# Designing a minibinder for a bacterial lactamase

The target is a lactamase from candidate phyla bacteria, possibly a single domain of the full protein.

Target sequence: MHIQYYGLSSFKLTTKQATIITDPFHKDSGLTPPRGNADILILAQKNNKLYSAASGISGEYFEIPGPGEYDIKGVTVTGIPLGQGDKFVTIYLIESEDIRLLNLTHIKEFKMSEDELEELGEIDVLLLPVGGNSVLSAANASKVVNEIEPKLVIPSHYKMSGLIIDVDDKEKFLKEMGGKNESMDKIILKKKDLPAEGTKTIILEPLR

The site is an exposed strand edge with neighbouring loops, mixing acidic and hydrophobic side chains. A 79-residue minibinder lays its first strand along this edge and rests a helix beside it.

Starting binder: MLLNEKGYIPRVKITPTEIDGKEGYRITMSLVKREGKKEEEHARLVREPAVTLKEVNEVVDEMYEEMLEILKEILEEEK

Predicted starting complex, target first:
């Protein structure tokens, strides 16, 4: 599985059978909207233009618009609605190539019972918003990591050049996590490459 | 068009199949109610043939509309 980052909560996941793009953001973010070819488009909040701006996404893609269970092109996607005050935002468990990836999208609150966390199972990769304000704070994001105990954490939805959304710098989250982290443009991941113990933090440089 | 109220969720499976000697897609949409760890299927729609993913997306949109009407009737009966 290849993992690349566009900015905000938008990712490109590439498997042998499918290219997946998540939550393409609108130009009102101040960033250049994602462009790319997709087989599958996954939306955390279809009714929010800021996170569902697909004009730059090419291909005859299948759209996953929200909660439910989807099985297409060797990819299994489970959409889980999480309450965010009066509305909900969908988080996604994406399974392909023996890798379990949990995308927390742009949630501000993460509340799951112990039973719900147990049903979720082991998580290999966690895509985690960390910028605070409209999304999880660095401190709360760190607590989510401790609850989920993923093998890899990729922070998202933090301050970057051109972004007009008021969020914290990623360093606030890195300080909460401690330890060493790596920065790279793309992850090329196989199940065997995951750490045997503990959590590794990887910073993905946004695609330009 | 979301099928998620009062514990109901859509389950969509898109399975490769052969249509007139060529690859196509079979689409199954189930309306499932979850209460804790218990699941119960309340409706099922099956469609074929769809030849491309664009056709799959269009057929799924139609199935979503049909399933929303079924859910509306179920919710009225549960009142």
């Amino acid at each position: 599985m290849h993992i690349q980052y566009y900015g905000l909560s938008s990712f490109k996941l590439t498997t042998k059978q499918a290219t997946i793009i998540t939550d393409p953001f609108h130009k009102d973010s101040g960033l250049t909207p994602p462009r790319g070819n997709a087989d599958i488009l996954i939306l955390a909040q279809k009714n929010n233009k800021l996170y569902s701006a697909a004009s730059g996404i090419s291909g005859e893609y299948f759209e996953i618009p929200g909660p439910g269970e989807y099985d297409i092109k060797g990819v299994t996607v489970t959409g889980i609605p999480l309450g965010q005050g009066d509305k909900f935002v969908t988080i996604y468990l994406i399974e392909s190539e023996d890798i379990r990836l949990l995308n927390l999208t742009h949630i501000k609150e993460f509340k799951m019972s112990e039973d719900e966390l147990e049903e979720l199972g082991e998580i290999d990769v966690l895509l985690l918003p960390v910028g605070g304000n409209s999304v999880l704070s660095a401190a709360n994001a760190s607590k989510v990591v401790n609850e989920i105990e993923p093998k890899l954490v990729i922070p998202s939805h933090y301050k970057m050049s051109g972004l007009i959304i008021d969020v914290d710098d990623k360093e606030k989250f890195l300080k909460e996590m401690g330890g060493k982290n790596e920065s790279m443009d793309k992850i090329i991941l196989k199940k065997k490459d995951l750490p045997a113990e503990g959590t590794k933090t990887i910073i993905l440089e946004p695609l330009r | 068009m979301l099928l998620n109220e009062k514990g109901y969720i859509p389950r969509v499976k898109i399975t490769p199949t052969e249509i007139d000697g060529k690859e196509g897609y079979r689409i199954t949409m189930s309306l499932v109610k979850r209460e804790g760890k218990k699941e119960e299927e309340h409706a099922r729609l099956v469609r074929e043939p769809a030849v491309t993913l664009k056709e799959v997306n269009e057929v799924v949109d139609e199935m979503y509309e049909e399933m929303l009407e079924i859910l509306k009737e179920i919710l009225e009966e549960e009142k």

All structures and binding effects here come from computation, not laboratory measurement. Each step makes replacements in the binder and compares the result with the parent sequence, the best design so far.

## 1. What does I14F + E39A do?

Prediction: Affinity is about the same, so the parent sequence stays. Like isoleucine, Phe14 in the first strand touches target Phe62 and Ile72 and makes a backbone hydrogen bond to Asp71. Ala39 removes a negative charge near target Glu69, without evident benefit for the pair.

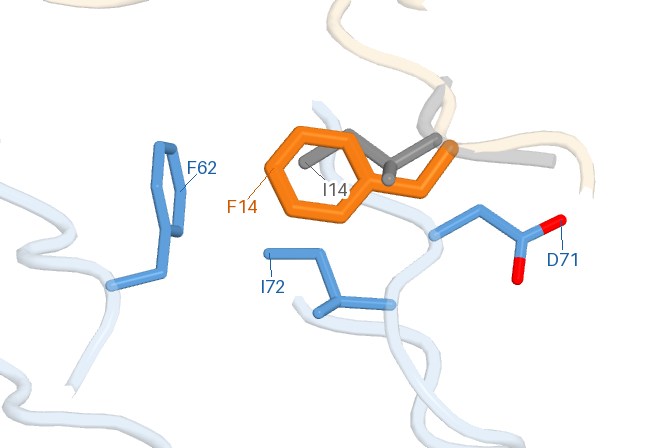
I14F beside target Phe62, Asp71 and Ile72, with the old side chain gray, the new one orange and target residues blue. Throughout, dashed lines are the polar contacts of just the one model drawn; only those that persist from model to model count as bonds in the text.

## 2. How does L2K + K13V fare?

Prediction: Modelled affinity hardly moves, and neither replacement is kept. Loop residue 2 still meets target Phe88, and strand residue 13 still meets target Asp71. Lysine's long hydrocarbon stem may let it stand in for leucine.

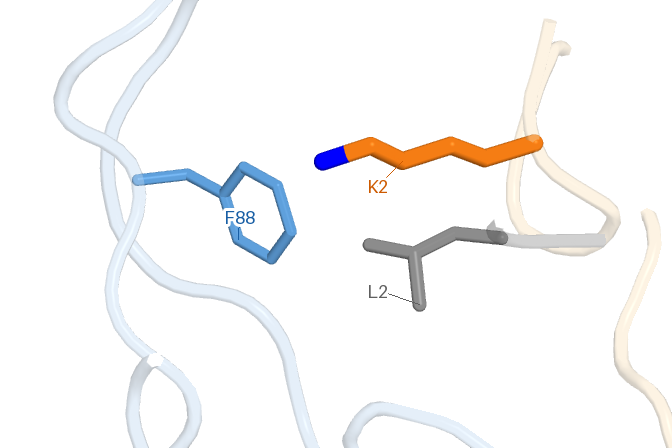
L2K near target Phe88, with the old binder overlaid on the new pose.

## 3. What follows from T52I + N57F?

Prediction: Affinity is lower, and the pair is dropped. Loop residue 52 only grazes target Glu60 either way. On the helix, Phe57 extends beyond target Phe62 to Glu60 and Tyr61, but binder Val56 loses Phe62. The ring may displace useful packing.

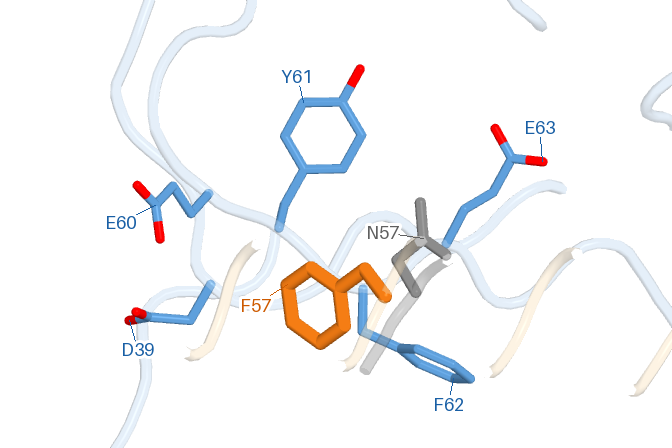
N57F with target Glu60, Tyr61, Phe62 and Glu63.

## 4. What about L53H + N57L?

Prediction: The parent sequence stays, as predicted affinity is lower. Helix residue 53, previously peripheral, now hydrogen-bonds to the target's Glu60 backbone and touches Tyr61 and Phe62. Leu57, however, only brushes target Phe62, perhaps offsetting those gains.

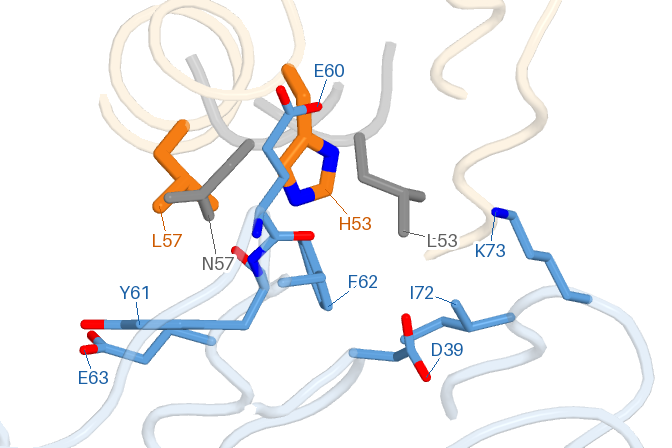
L53H + N57L among target Glu60, Tyr61, Phe62 and Glu63.

## 5. What does L2I + V56I do?

Prediction: Affinity is essentially unchanged, and the pair is set aside. Both replacements preserve hydrophobic contacts, Ile2 with target Phe88 and Ile56 with target Phe62. Binder Asn4 also reaches target Pro81, to no apparent advantage.

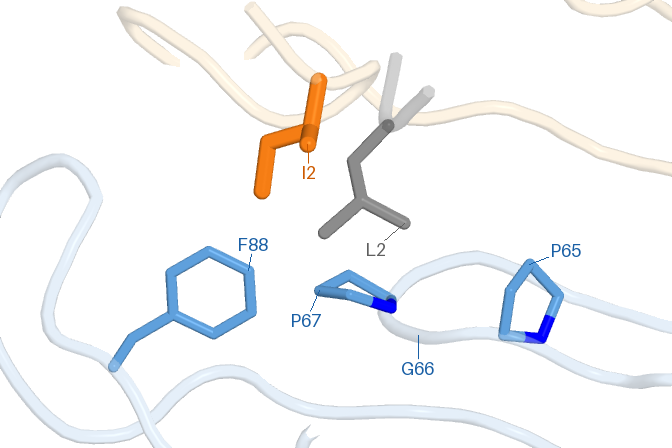
L2I near target Pro67 and Phe88.

## 6. How does N57M + Y64D fare?

Prediction: Computed affinity is lower, so neither is retained. Met57 touches target Glu63 as well as Phe62, while binder position 64 has no lasting contact in either form. Binder Leu2 and Pro10 lose target Phe88 and Pro67 respectively, suggesting a shifted pose.

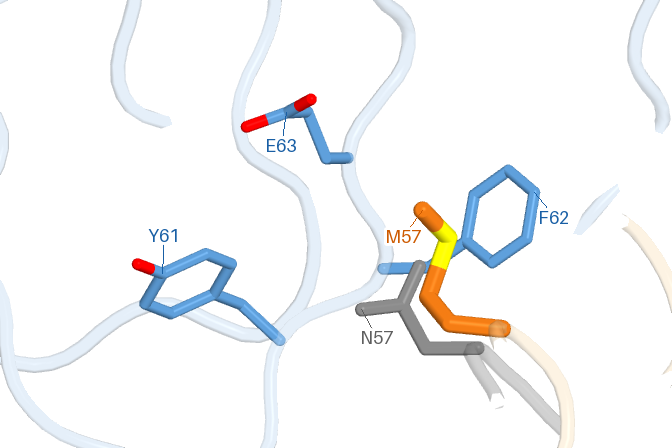
N57M beside target Tyr61, Phe62 and Glu63.

## 7. What follows from P10Y + N57A?

Prediction: Affinity is lower, and the parent sequence stands. The model cannot place this variant reliably, so its contacts are unknown. Previously, Pro10 lay against target Pro67 and Gly68 with a backbone hydrogen bond to Glu69, and Asn57 touched target Phe62. Either replacement could be responsible.

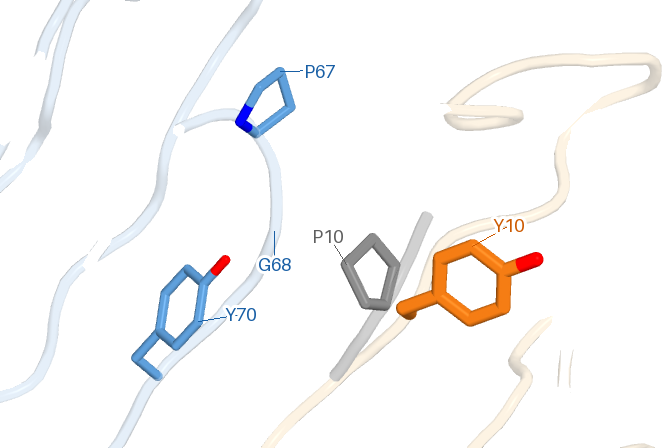
P10Y with target Pro67, Gly68 and Tyr70.

## 8. What about N4M + L53K?

Prediction: Affinity stays roughly level, and the pair is not adopted. Loop residue 4 moves from target Pro67 to Pro81. Lys53 gains a hydrogen bond to the target's Glu60 backbone and contact with Tyr61 and Phe62, but approaches the like-charged Lys73. These and other rearrangements may cancel out.

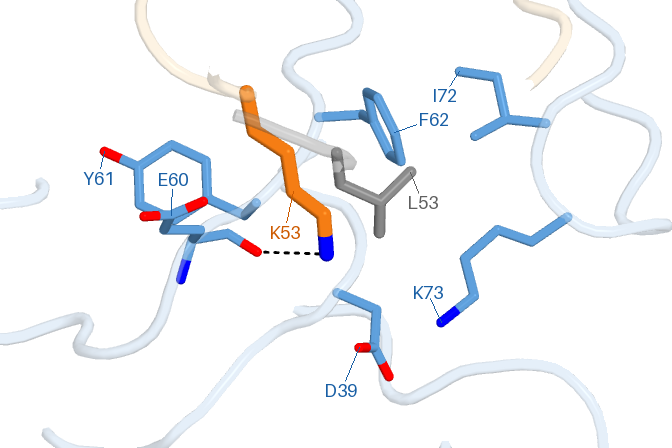
L53K among target Glu60, Tyr61, Phe62 and Lys73.

## 9. What does I14V + V60T do?

Prediction: Little changes in expected affinity, so the parent sequence remains. The smaller Val14 keeps isoleucine's contacts, and helix residue Thr60, shaped much like valine, still touches target Phe62.

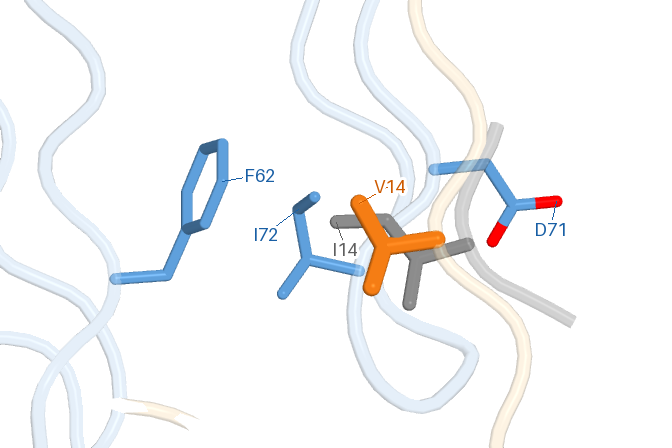
I14V beside target Phe62, Asp71 and Ile72.

## 10. How does I9T + I14L fare?

Prediction: Affinity is similar, and neither replacement carries forward. Thr9 skims target Gly68 and Glu69. Leu14 retains target Ile72 and the backbone bond to Asp71 but loses Phe62. New helix contacts with target Tyr61 and Glu63 may compensate.

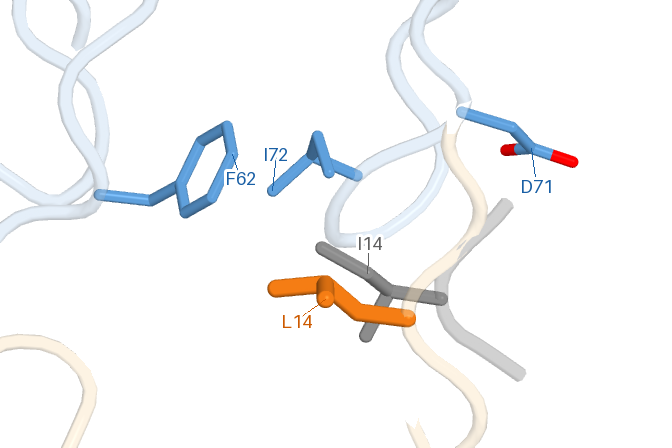
I14L with target Phe62, Asp71 and Ile72.

## 11. What follows from I14L + V56S?

Prediction: Affinity is higher, and this becomes the parent sequence. Leu14 and Ser56 both touch target Phe62, and binder Lys13 gains a salt bridge to target Asp71. Since Leu14 brought no gain in step 10, the smaller serine may help, perhaps by letting strand and helix settle around the target's ring.

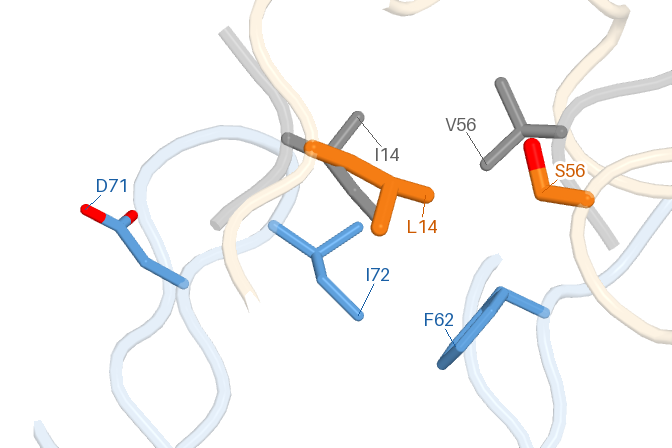
I14L + V56S around target Phe62, Asp71 and Ile72.

## 12. What about K13R + L53N?

Prediction: Modelled affinity is much lower, and the pair is discarded. Arg13 preserves the salt bridge to target Asp71. Asn53 trades leucine's contact with target Phe62 for contact with Glu60 and a hydrogen bond to Lys73, and binder Ser56 also loses Phe62. Uncovering that ring is a plausible cost.

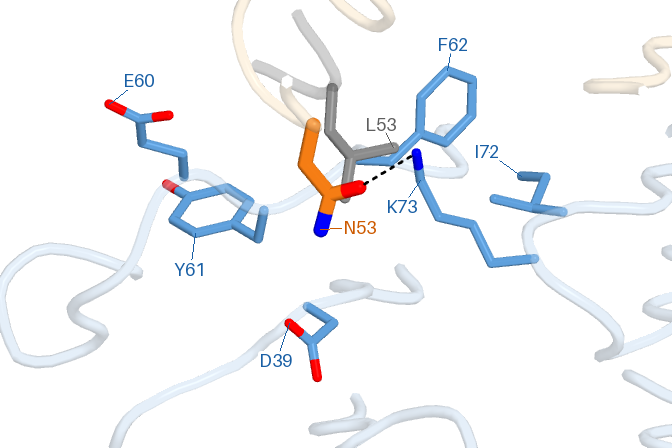
L53N among target Glu60, Phe62 and Lys73.

## 13. What does I9V + L14F do?

Prediction: Affinity is much higher, making this the new parent sequence. Val9 still touches target Glu69, and Phe14 keeps leucine's partners, while Lys13's salt bridge disappears and Ser56 loosens from target Phe62. The contacts do not explain the gain. Phe14 brought none alongside Val56 in step 1, so its ring may need the room serine leaves, though Val9 could also contribute.

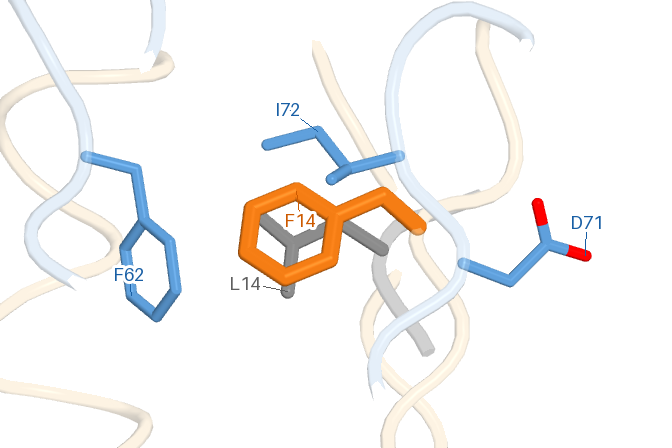
L14F beside target Phe62, Asp71 and Ile72.

## 14. How does F14I + S56T fare?

Prediction: The parent sequence holds, with predicted affinity far lower for the variant. Ile14 keeps the same partners and adds a backbone bond to target Lys73, while Thr56, like serine, just grazes target Phe62. Binder Tyr25 loses target Lys73, and Asn57 loses a hydrogen bond to the target's Tyr61 backbone. Branched side chains at both positions, resembling the starting pair, may fit less well.

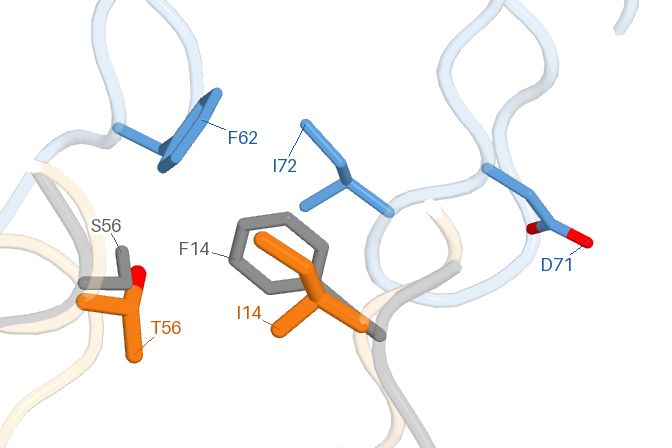
F14I + S56T around target Phe62, Asp71 and Ile72.

## 15. What follows from E23F + S56H?

Prediction: Affinity is much lower, and both are dropped. No dependable pose emerges, so any explanation is tentative. Phe23, in the second strand, cannot make glutamate's salt bridge to target Lys73, and His56 may be too bulky beside target Phe62.

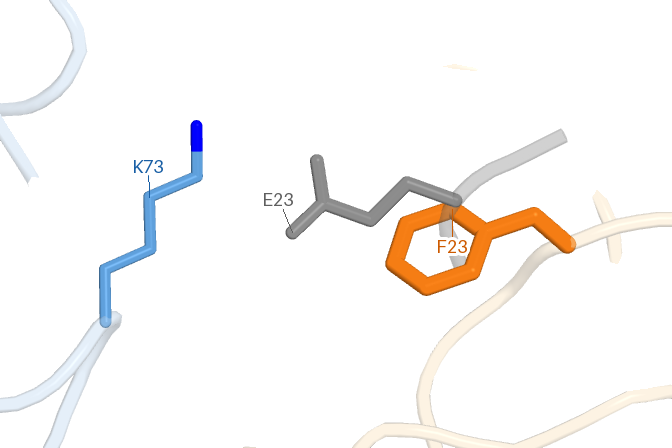
E23F near target Lys73.

## 16. What about Y25W + L53K?

Prediction: Computed affinity is far lower, leaving the parent sequence in place. Second-strand residue 25 shifts from target Lys73 to Phe62. Lys53 touches target Glu60 and Tyr61 but gives up leucine's contacts with Asp39 and Phe62, and binder Val60 also loses Phe62. Lys53 was tolerated in step 8, so tryptophan or the changed surroundings may be the cause.

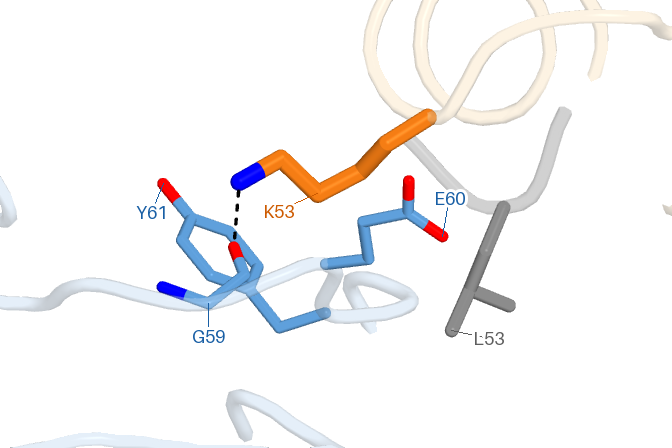
L53K near target Gly59, Glu60 and Tyr61, with the old binder overlaid on the new pose.

## 17. What does L2N + N4W do?

Prediction: Affinity is higher, and both replacements are kept. Asn2 leaves target Phe88, but Trp4 now spans Phe88 and Pro67. A broad aromatic ring suits such nonpolar surfaces and probably takes over from leucine. Binder Tyr25 also gains a hydrogen bond to target Lys73.

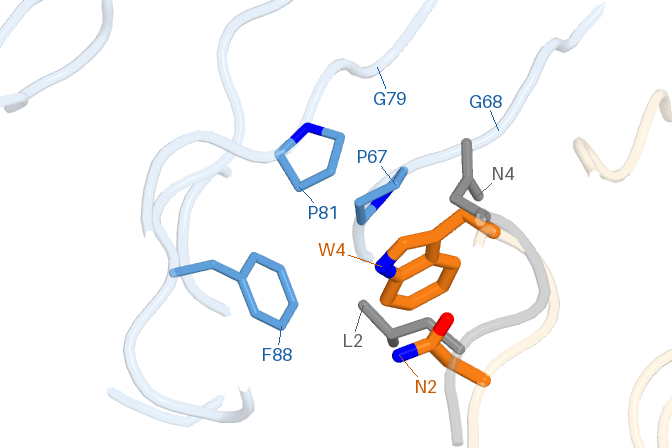
L2N + N4W near target Pro67, Pro81 and Phe88.

## The resulting design

The best design comes from step 17 and carries L2N + N4W + I9V + I14F + V56S. Its predicted affinity is much higher than the starting binder's, and its interface is modelled with confidence.

Final binder: MNLWEKGYVPRVKFTPTEIDGKEGYRITMSLVKREGKKEEEHARLVREPAVTLKESNEVVDEMYEEMLEILKEILEEEK

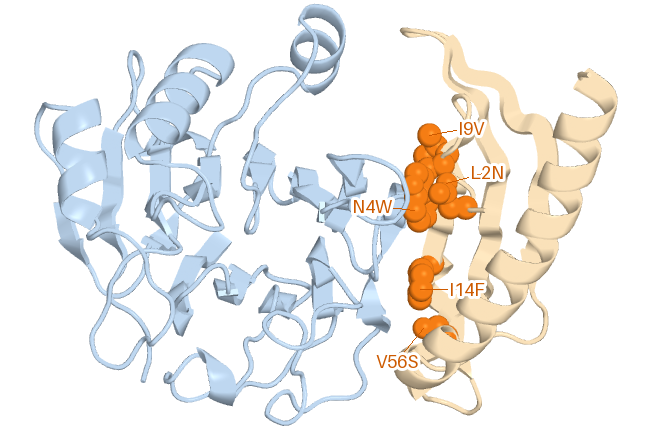
The final complex, with the target pale blue, the binder pale orange and side chains that differ from the start as orange spheres.

## What does this target want from a binder?

The predictions favor a strand whose backbone, at binder Pro10, Val12 and Phe14, pairs with target Glu69 and Asp71. Complementary charges flank it: binder Arg11 and Arg34 meet target Glu69, and binder Glu23 meets target Lys73, helped by Tyr25's hydrogen bond.

Around target Phe62, they favor an aromatic residue at binder position 14 combined with a small serine at 56, supported by hydrophobic Leu53 and Val60. Binder Asn57 supplies a compact polar group that bonds to the target backbone at Tyr61 and Glu63. At target Pro67 and Phe88, they favor a large aromatic at binder position 4, with Val9 small and nonpolar beside target Glu69.

The predictions argue against nonpolar replacements for Asn57, enlarging Ser56, and giving up Leu53's packing for polar contacts. Because every replacement came with a partner, these preferences are inferences from combinations.